User: The target is the S4 domain protein from Brevibacterium.

Target sequence: MLECMIEPTFDSHGSQRIDSWLWAVRIFKTRTLSASVIKGGHVRVDGEKVKASYKVKIGDEVHIRRHGIDRILVVQGFLATRGPASVARVCYVDNSPEPSPLLRAPVPRRDKGTGRPTKKDRRALDKLRGRSSF

Starting minibinder: SPDSEALERFYRRLDEAQEAGEPAFVERVMAEGRAALRRAERDGDEDAADGLRDGIRELRLERRMLRAQ

Here is the predicted structure of the unmutated complex.
Amino acid sequence: MLECMIEPTFDSHGSQRIDSWLWAVRIFKTRTLSASVIKGGHVRVDGEKVKASYKVKIGDEVHIRRHGIDRILVVQGFLATRGPASVARVCYVDNSPEPSPLLRAPVPRRDKGTGRPTKKDRRALDKLRGRSSF
Amino acid sequence: SPDSEALERFYRRLDEAQEAGEPAFVERVMAEGRAALRRAERDGDEDAADGLRDGIRELRLERRMLRAQ
């Protein structure tokens, strides 16, 4: 049952501390890690560093740069408590850039006219790199 | 600051309480949070006080969910 989608304390019209939000939507495993990463200056909202107490709002663009990886998340919703991954994924739009290129033998561009990889290929790569500490 | 450090300690305890999922432990950490909150309010450290209020709110939700099981 997806009760977190109707949390009475947080909704699309309110706000939530960014350290709580990043933890609740499963970007960081613990409240401690979330606060520590923010204190370390790795998190920006709309281009500006923020305190852990910053209240995110729907539409905020959250940038996280850590371990050489960029995450770019647009806030879509809040969670009063940390929920499962399926619920967390609907709380933001993930605009993160592609991960490091795959190492493989060069492939000639595809004959018959398409040269760009599909979004499915990119998402499969993201899943292979795992869900965890980024 | 002392209140910033108290918030960090409280977050560690909150994480432990949520991992354990035990009502009595949740109650203890809530009491620790309330004591730290009173001090942060006296000291005027609003960033720490806000974090403490948020964590206490989270533990109240945890307690409610544990009781519903």

Expert: All structures and binding effects discussed here are computed, not measured.

User: With the starting design as the current lead, would the edit D54N make a stronger or weaker binder?

Expert: Much weaker, by prediction. D54, in binder helix 3, rests against target R17 and forms a salt bridge with target R31. The variant has no reliable placement, suggesting that this basic patch needs the negative charge.

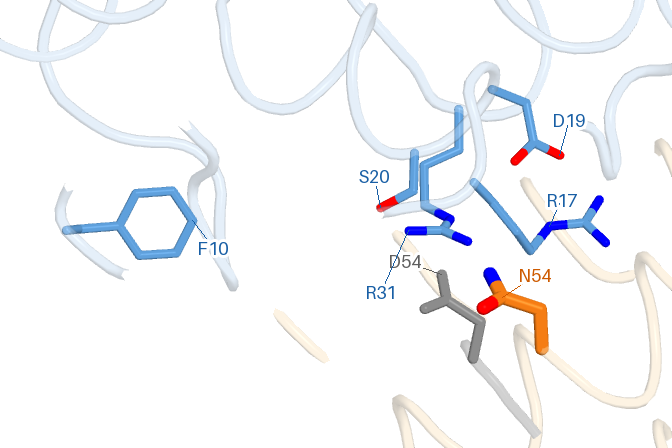
D54N, with the old side chain gray, the new one orange, and target residues including R17 and R31 blue. In every panel, a dashed line is a polar contact in that particular model; the text follows the consensus of the predictions, so the two can differ.

User: Would Y11R+R57L make binding worse or better?

Expert: Far worse in the prediction, with no dependable pose. Y11, in binder helix 1, hydrogen-bonds to target R17, D19 and R31, while binder R57 touches target F10 and bonds to the target backbone at A80. Either loss could be responsible.

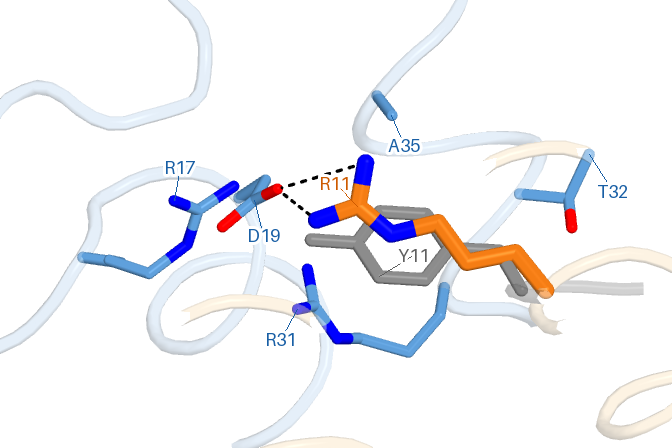
Y11R beside target R17, D19 and R31.

User: Does R12H+D15L compromise recognition of the target?

Expert: Yes, predicted recognition suffers badly, leaving the pose uncertain. Binder R12 bonds through its backbone to target T32, and binder D15 hydrogen-bonds to target R31 and T32. Leucine's side chain cannot make such bonds, though this step doesn't separate the edits.

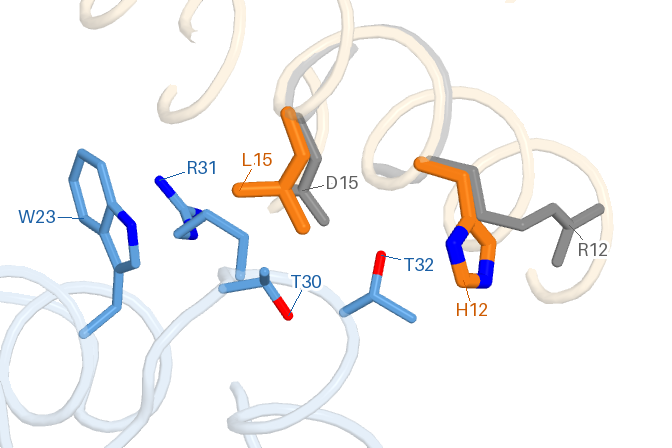
R12H+D15L overlaid on the earlier pose, near target T30, R31 and T32.

User: Is Y11W likely to harm binding?

Expert: Yes, severe harm is predicted. Besides its hydrogen bonds, binder Y11 fits against target D19, R31 and A35. Tryptophan finds no convincing fit, perhaps because it is bulkier and lacks the hydroxyl.

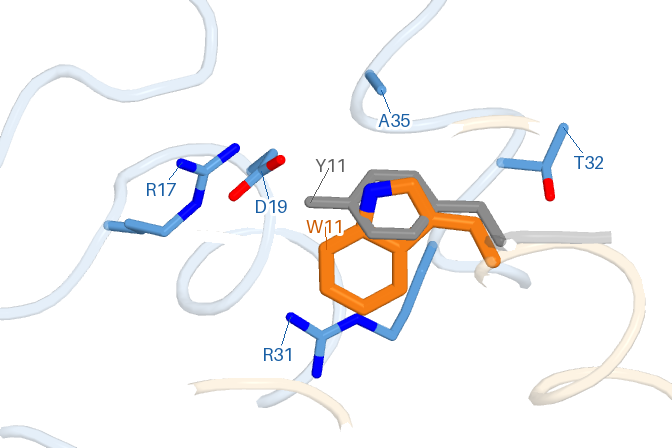
Y11W among target D19, R31 and A35.

User: Is D50N+M65V a poorer binder than the current lead?

Expert: Yes, it is modelled as far poorer, with no settled pose. Binder D50 forms salt bridges with target R17 and K55, while binder M65 has no stable partner. Lost charge is a plausible cause, but M65V may contribute.

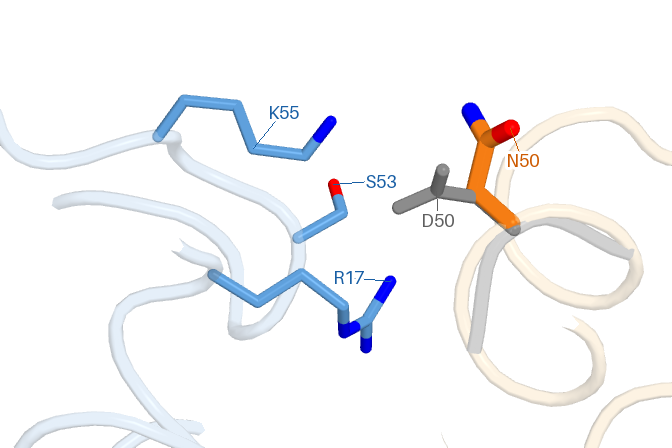
D50N overlaid on the earlier pose, near target R17 and K55.

User: Can D50F+L61H be regarded as beneficial for engaging the target?

Expert: No, it is predicted to be very detrimental, and its placement is unclear. Phenylalanine cannot replace binder D50's salt bridges, and histidine may suit target A80 less than the nonpolar binder L61 does.

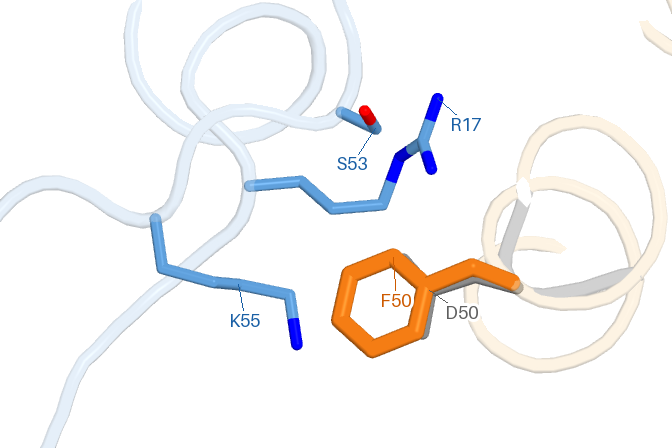
D50F overlaid on the earlier pose, beside target R17, S53 and K55.

User: Would you call the E8A variant stronger or weaker?

Expert: Much weaker, as computed. Binder E8 makes a salt bridge with K39 on a target helix. With alanine no trustworthy pose emerges, so that pairing probably helps anchor binder helix 1.

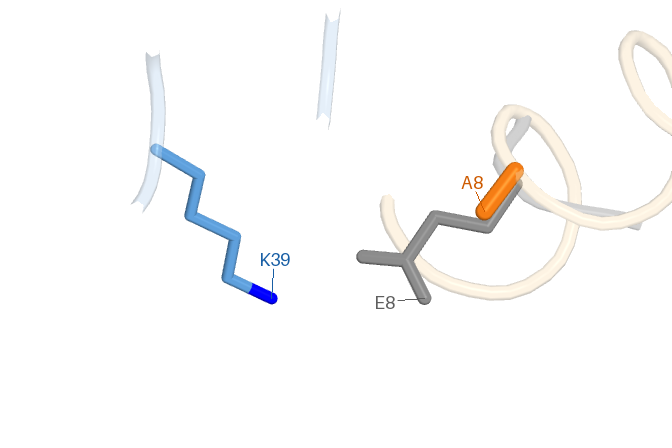
E8A overlaid on the earlier pose, facing target K39.

User: Would D50Y+G51E leave the binder worse or better?

Expert: Far worse, with no reliable predicted complex. Binder D50's charge is removed, and binder G51, which only grazes target R17, gains a long side chain. An acid next door apparently cannot compensate, and it may add crowding.

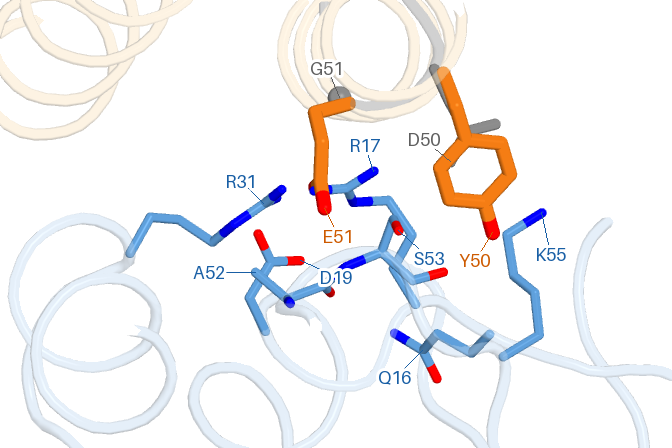
D50Y+G51E overlaid on the earlier pose, near target R17, R31 and K55.

User: Does M65Y compromise recognition?

Expert: Yes, greatly in the prediction, and the pose becomes uncertain. Binder M65 has no consistent contact with the target, so the contacts don't explain this result.

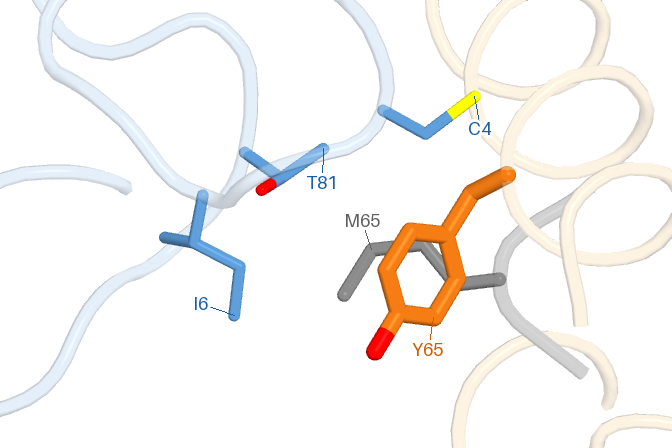
M65Y near target C4, I6 and T81.

User: Is R12S+D15E likely to be harmful?

Expert: Yes, it is expected to be very harmful, with no secure placement. Glutamate keeps binder D15's charge but may overshoot the target backbone at R31 and T32. Serine might also unsettle the helix where binder R12's backbone meets target T32.

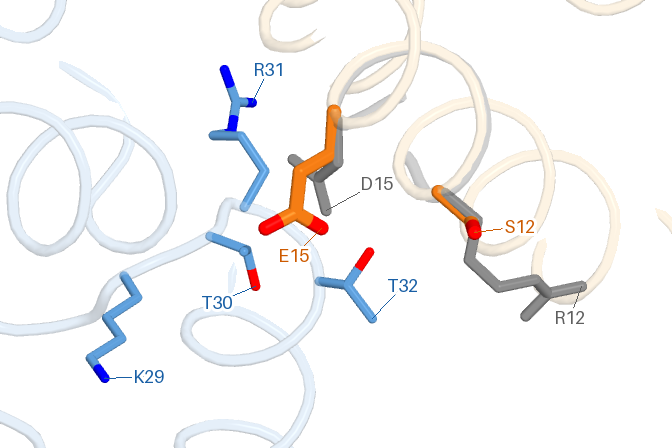
R12S+D15E overlaid on the earlier pose, beside target T30, R31 and T32.

User: Does D50P+E58H bind more poorly than the current lead?

Expert: Yes, far more poorly, by prediction. Binder P50 only brushes target R17, and the salt bridges are gone. Binder H58 keeps E58's contacts with target W23 and T81, but the pose shifts and binder Y11 no longer rests against target D19. Proline may also distort helix 3.

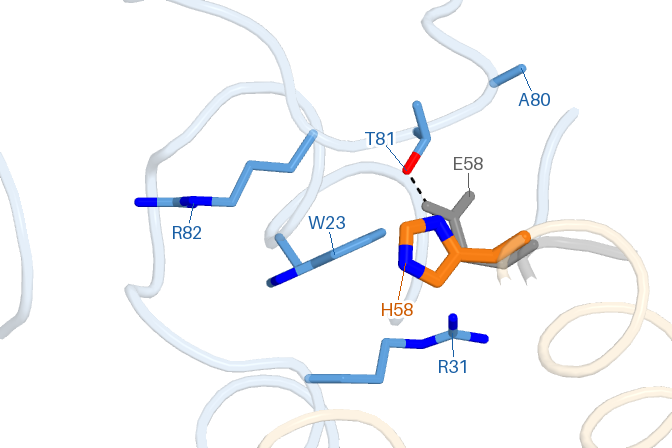
E58H near target W23 and T81.

User: Can D47N be considered beneficial?

Expert: No, it is computed to be strongly detrimental. Binder D47 forms a salt bridge with target K51 and a hydrogen bond with target S53. Asparagine can still hydrogen-bond yet gives no firm pose, suggesting that charge matters at this loop.

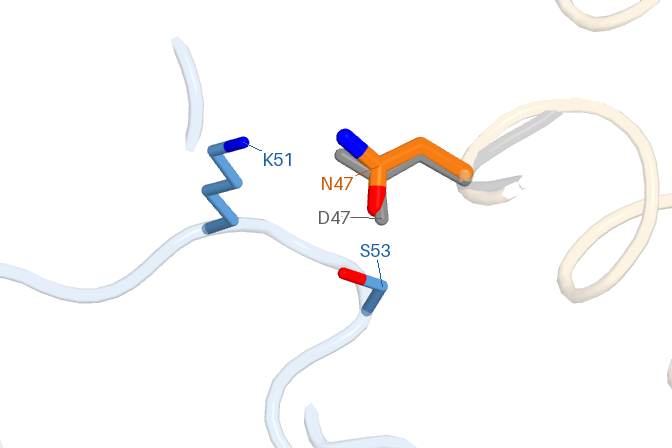
D47N overlaid on the earlier pose, beside target K51 and S53.

User: If L14D were made, would the binder be stronger or weaker?

Expert: Much weaker as modelled, with its placement unresolved. Binder L14 only skims target R31, so lost contact explains little. Aspartate may instead destabilize helix 1.

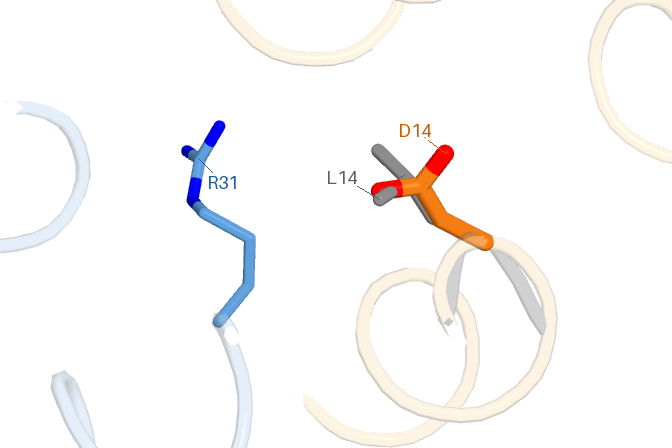
L14D overlaid on the earlier pose, near target R31.

User: Would E58N make binding worse or better?

Expert: Far better, by prediction, and this variant becomes the current lead. Binder E58 lies against target W23 and hydrogen-bonds to target T81. N58 keeps the W23 contact and bonds to the target's R31 and A80 backbone. Binder D47 and D54 also gain hydrogen bonds to target R17 and S20, respectively. The short amide both donates and accepts hydrogen bonds, which may seat helix 3 better.

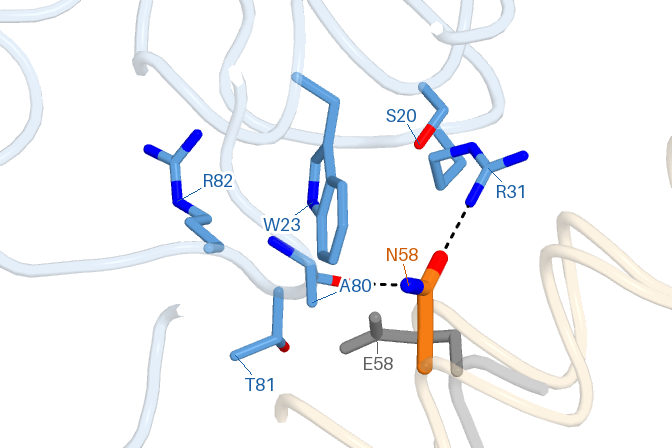
E58N among target W23, R31, A80 and T81.

User: On this lead, does M65Y compromise recognition?

Expert: No, predicted recognition is about the same, so the edit isn't kept. Binder M65 lightly touches target I6 and T81, whereas Y65 has no lasting contact. Binder R57 gains contact with target F10, without evident benefit.

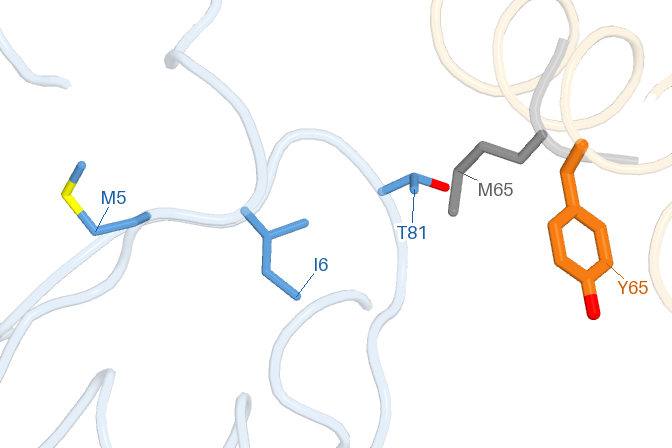
M65Y near target M5, I6 and T81.

User: Is D47T likely to harm binding?

Expert: Yes, a large loss is predicted, with no credible pose. Threonine cannot reproduce binder D47's salt bridge to target K51, which again points to a need for charge.

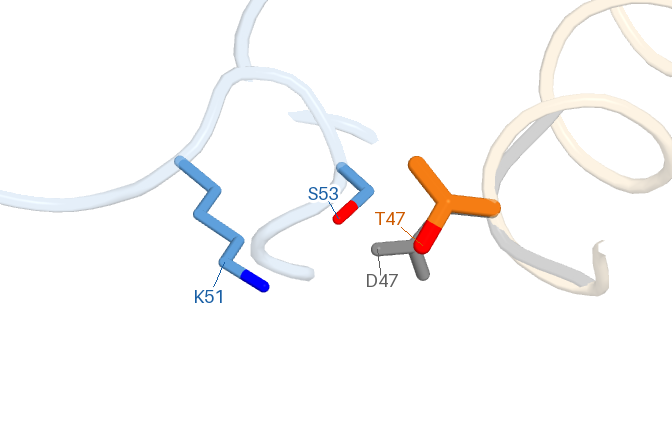
D47T overlaid on the earlier pose, near target K51 and S53.

User: Is Y11A+D50E a poorer binder than the current lead?

Expert: Yes, far poorer as computed, and it cannot be placed reliably. Alanine removes the ring and hydroxyl that meet target D19 and R31, while glutamate lengthens the acid facing target R17 and K55. Either could matter.

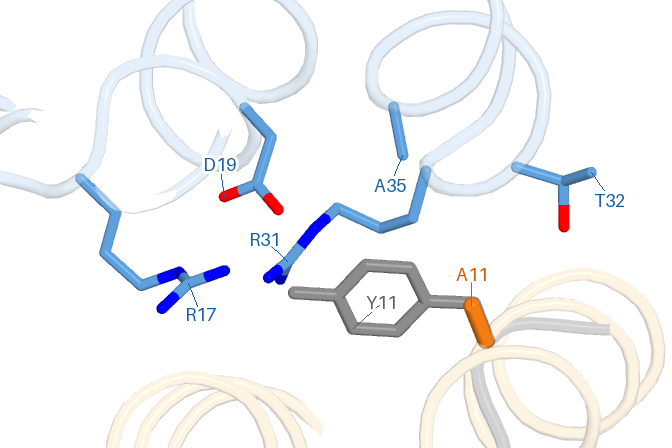
Y11A overlaid on the earlier pose, beside target D19, R31 and A35.

User: Can L14Q+M65Y be regarded as beneficial?

Expert: Yes, predicted binding improves, and both edits join E58N in the current lead. Binder L14 leans on target R31, whereas Q14 just brushes target W23 and R31. Binder Y65 now settles against target I6, and binder N58 gains a backbone hydrogen bond to target T81. Since M65Y alone is neutral on the same lead, L14Q appears to contribute, by itself or together with the tyrosine.

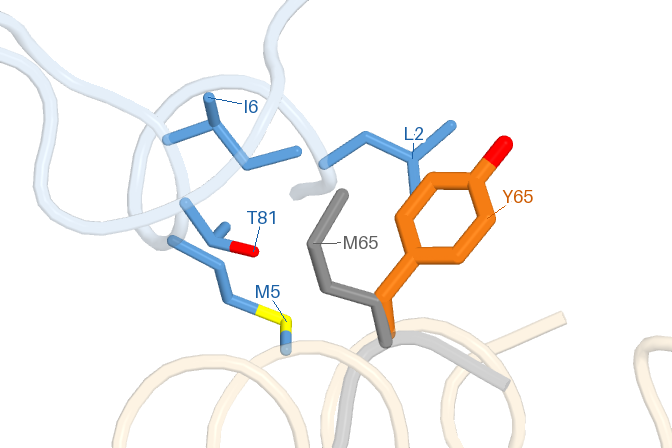
M65Y beside target L2, M5, I6 and T81.

User: Would G51F+N58M give a stronger or weaker binder?

Expert: A much weaker one is predicted, with no clear pose. Binder G51 sits close to target R17 and R31, where a ring may not fit. Methionine also lacks the amide that links binder N58 to target R31 and A80.

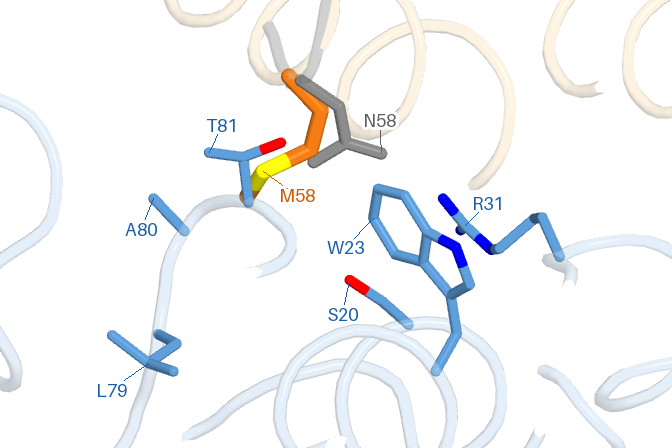
N58M overlaid on the earlier pose, near target W23, R31 and A80.

User: Which design is best overall?

Expert: The one carrying L14Q+E58N+M65Y, which has a confidently modelled interface and is predicted to bind far better than the start.

Final sequence: SPDSEALERFYRRQDEAQEAGEPAFVERVMAEGRAALRRAERDGDEDAADGLRDGIRNLRLERRYLRAQ

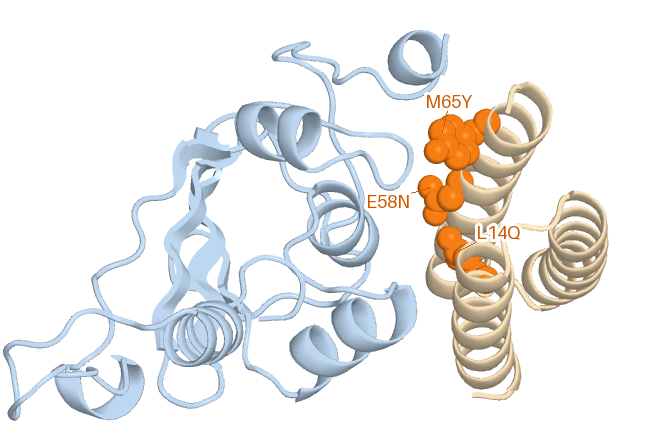
The final complex, with the target pale blue, the binder pale orange and side chains that differ from the start as orange spheres.

User: What does this target want from a binder?

Expert: The predictions favor acids facing its basic residues: binder E8 at target K39, D47 at target K51, D50 at target R17 and K55, and D54 at target R31. In helix 1, they also favor Y11's ring and hydroxyl against target D19 and R31, and the short acid D15 at the target's R31 and T32 backbone.

At binder position 58, they prefer asparagine's short, neutral amide to glutamate. Beyond it, binder L61, R64 and Y65 supply packing against target A80, M5 and I6, respectively, though Y65 is part of an improvement only alongside Q14.

They disfavor neutralizing binder E8, D47 or D54, enlarging Y11 to tryptophan, and placing aspartate at 14. Replacing binder D15, D50 or G51 also looks risky, though that evidence comes only from combined edits.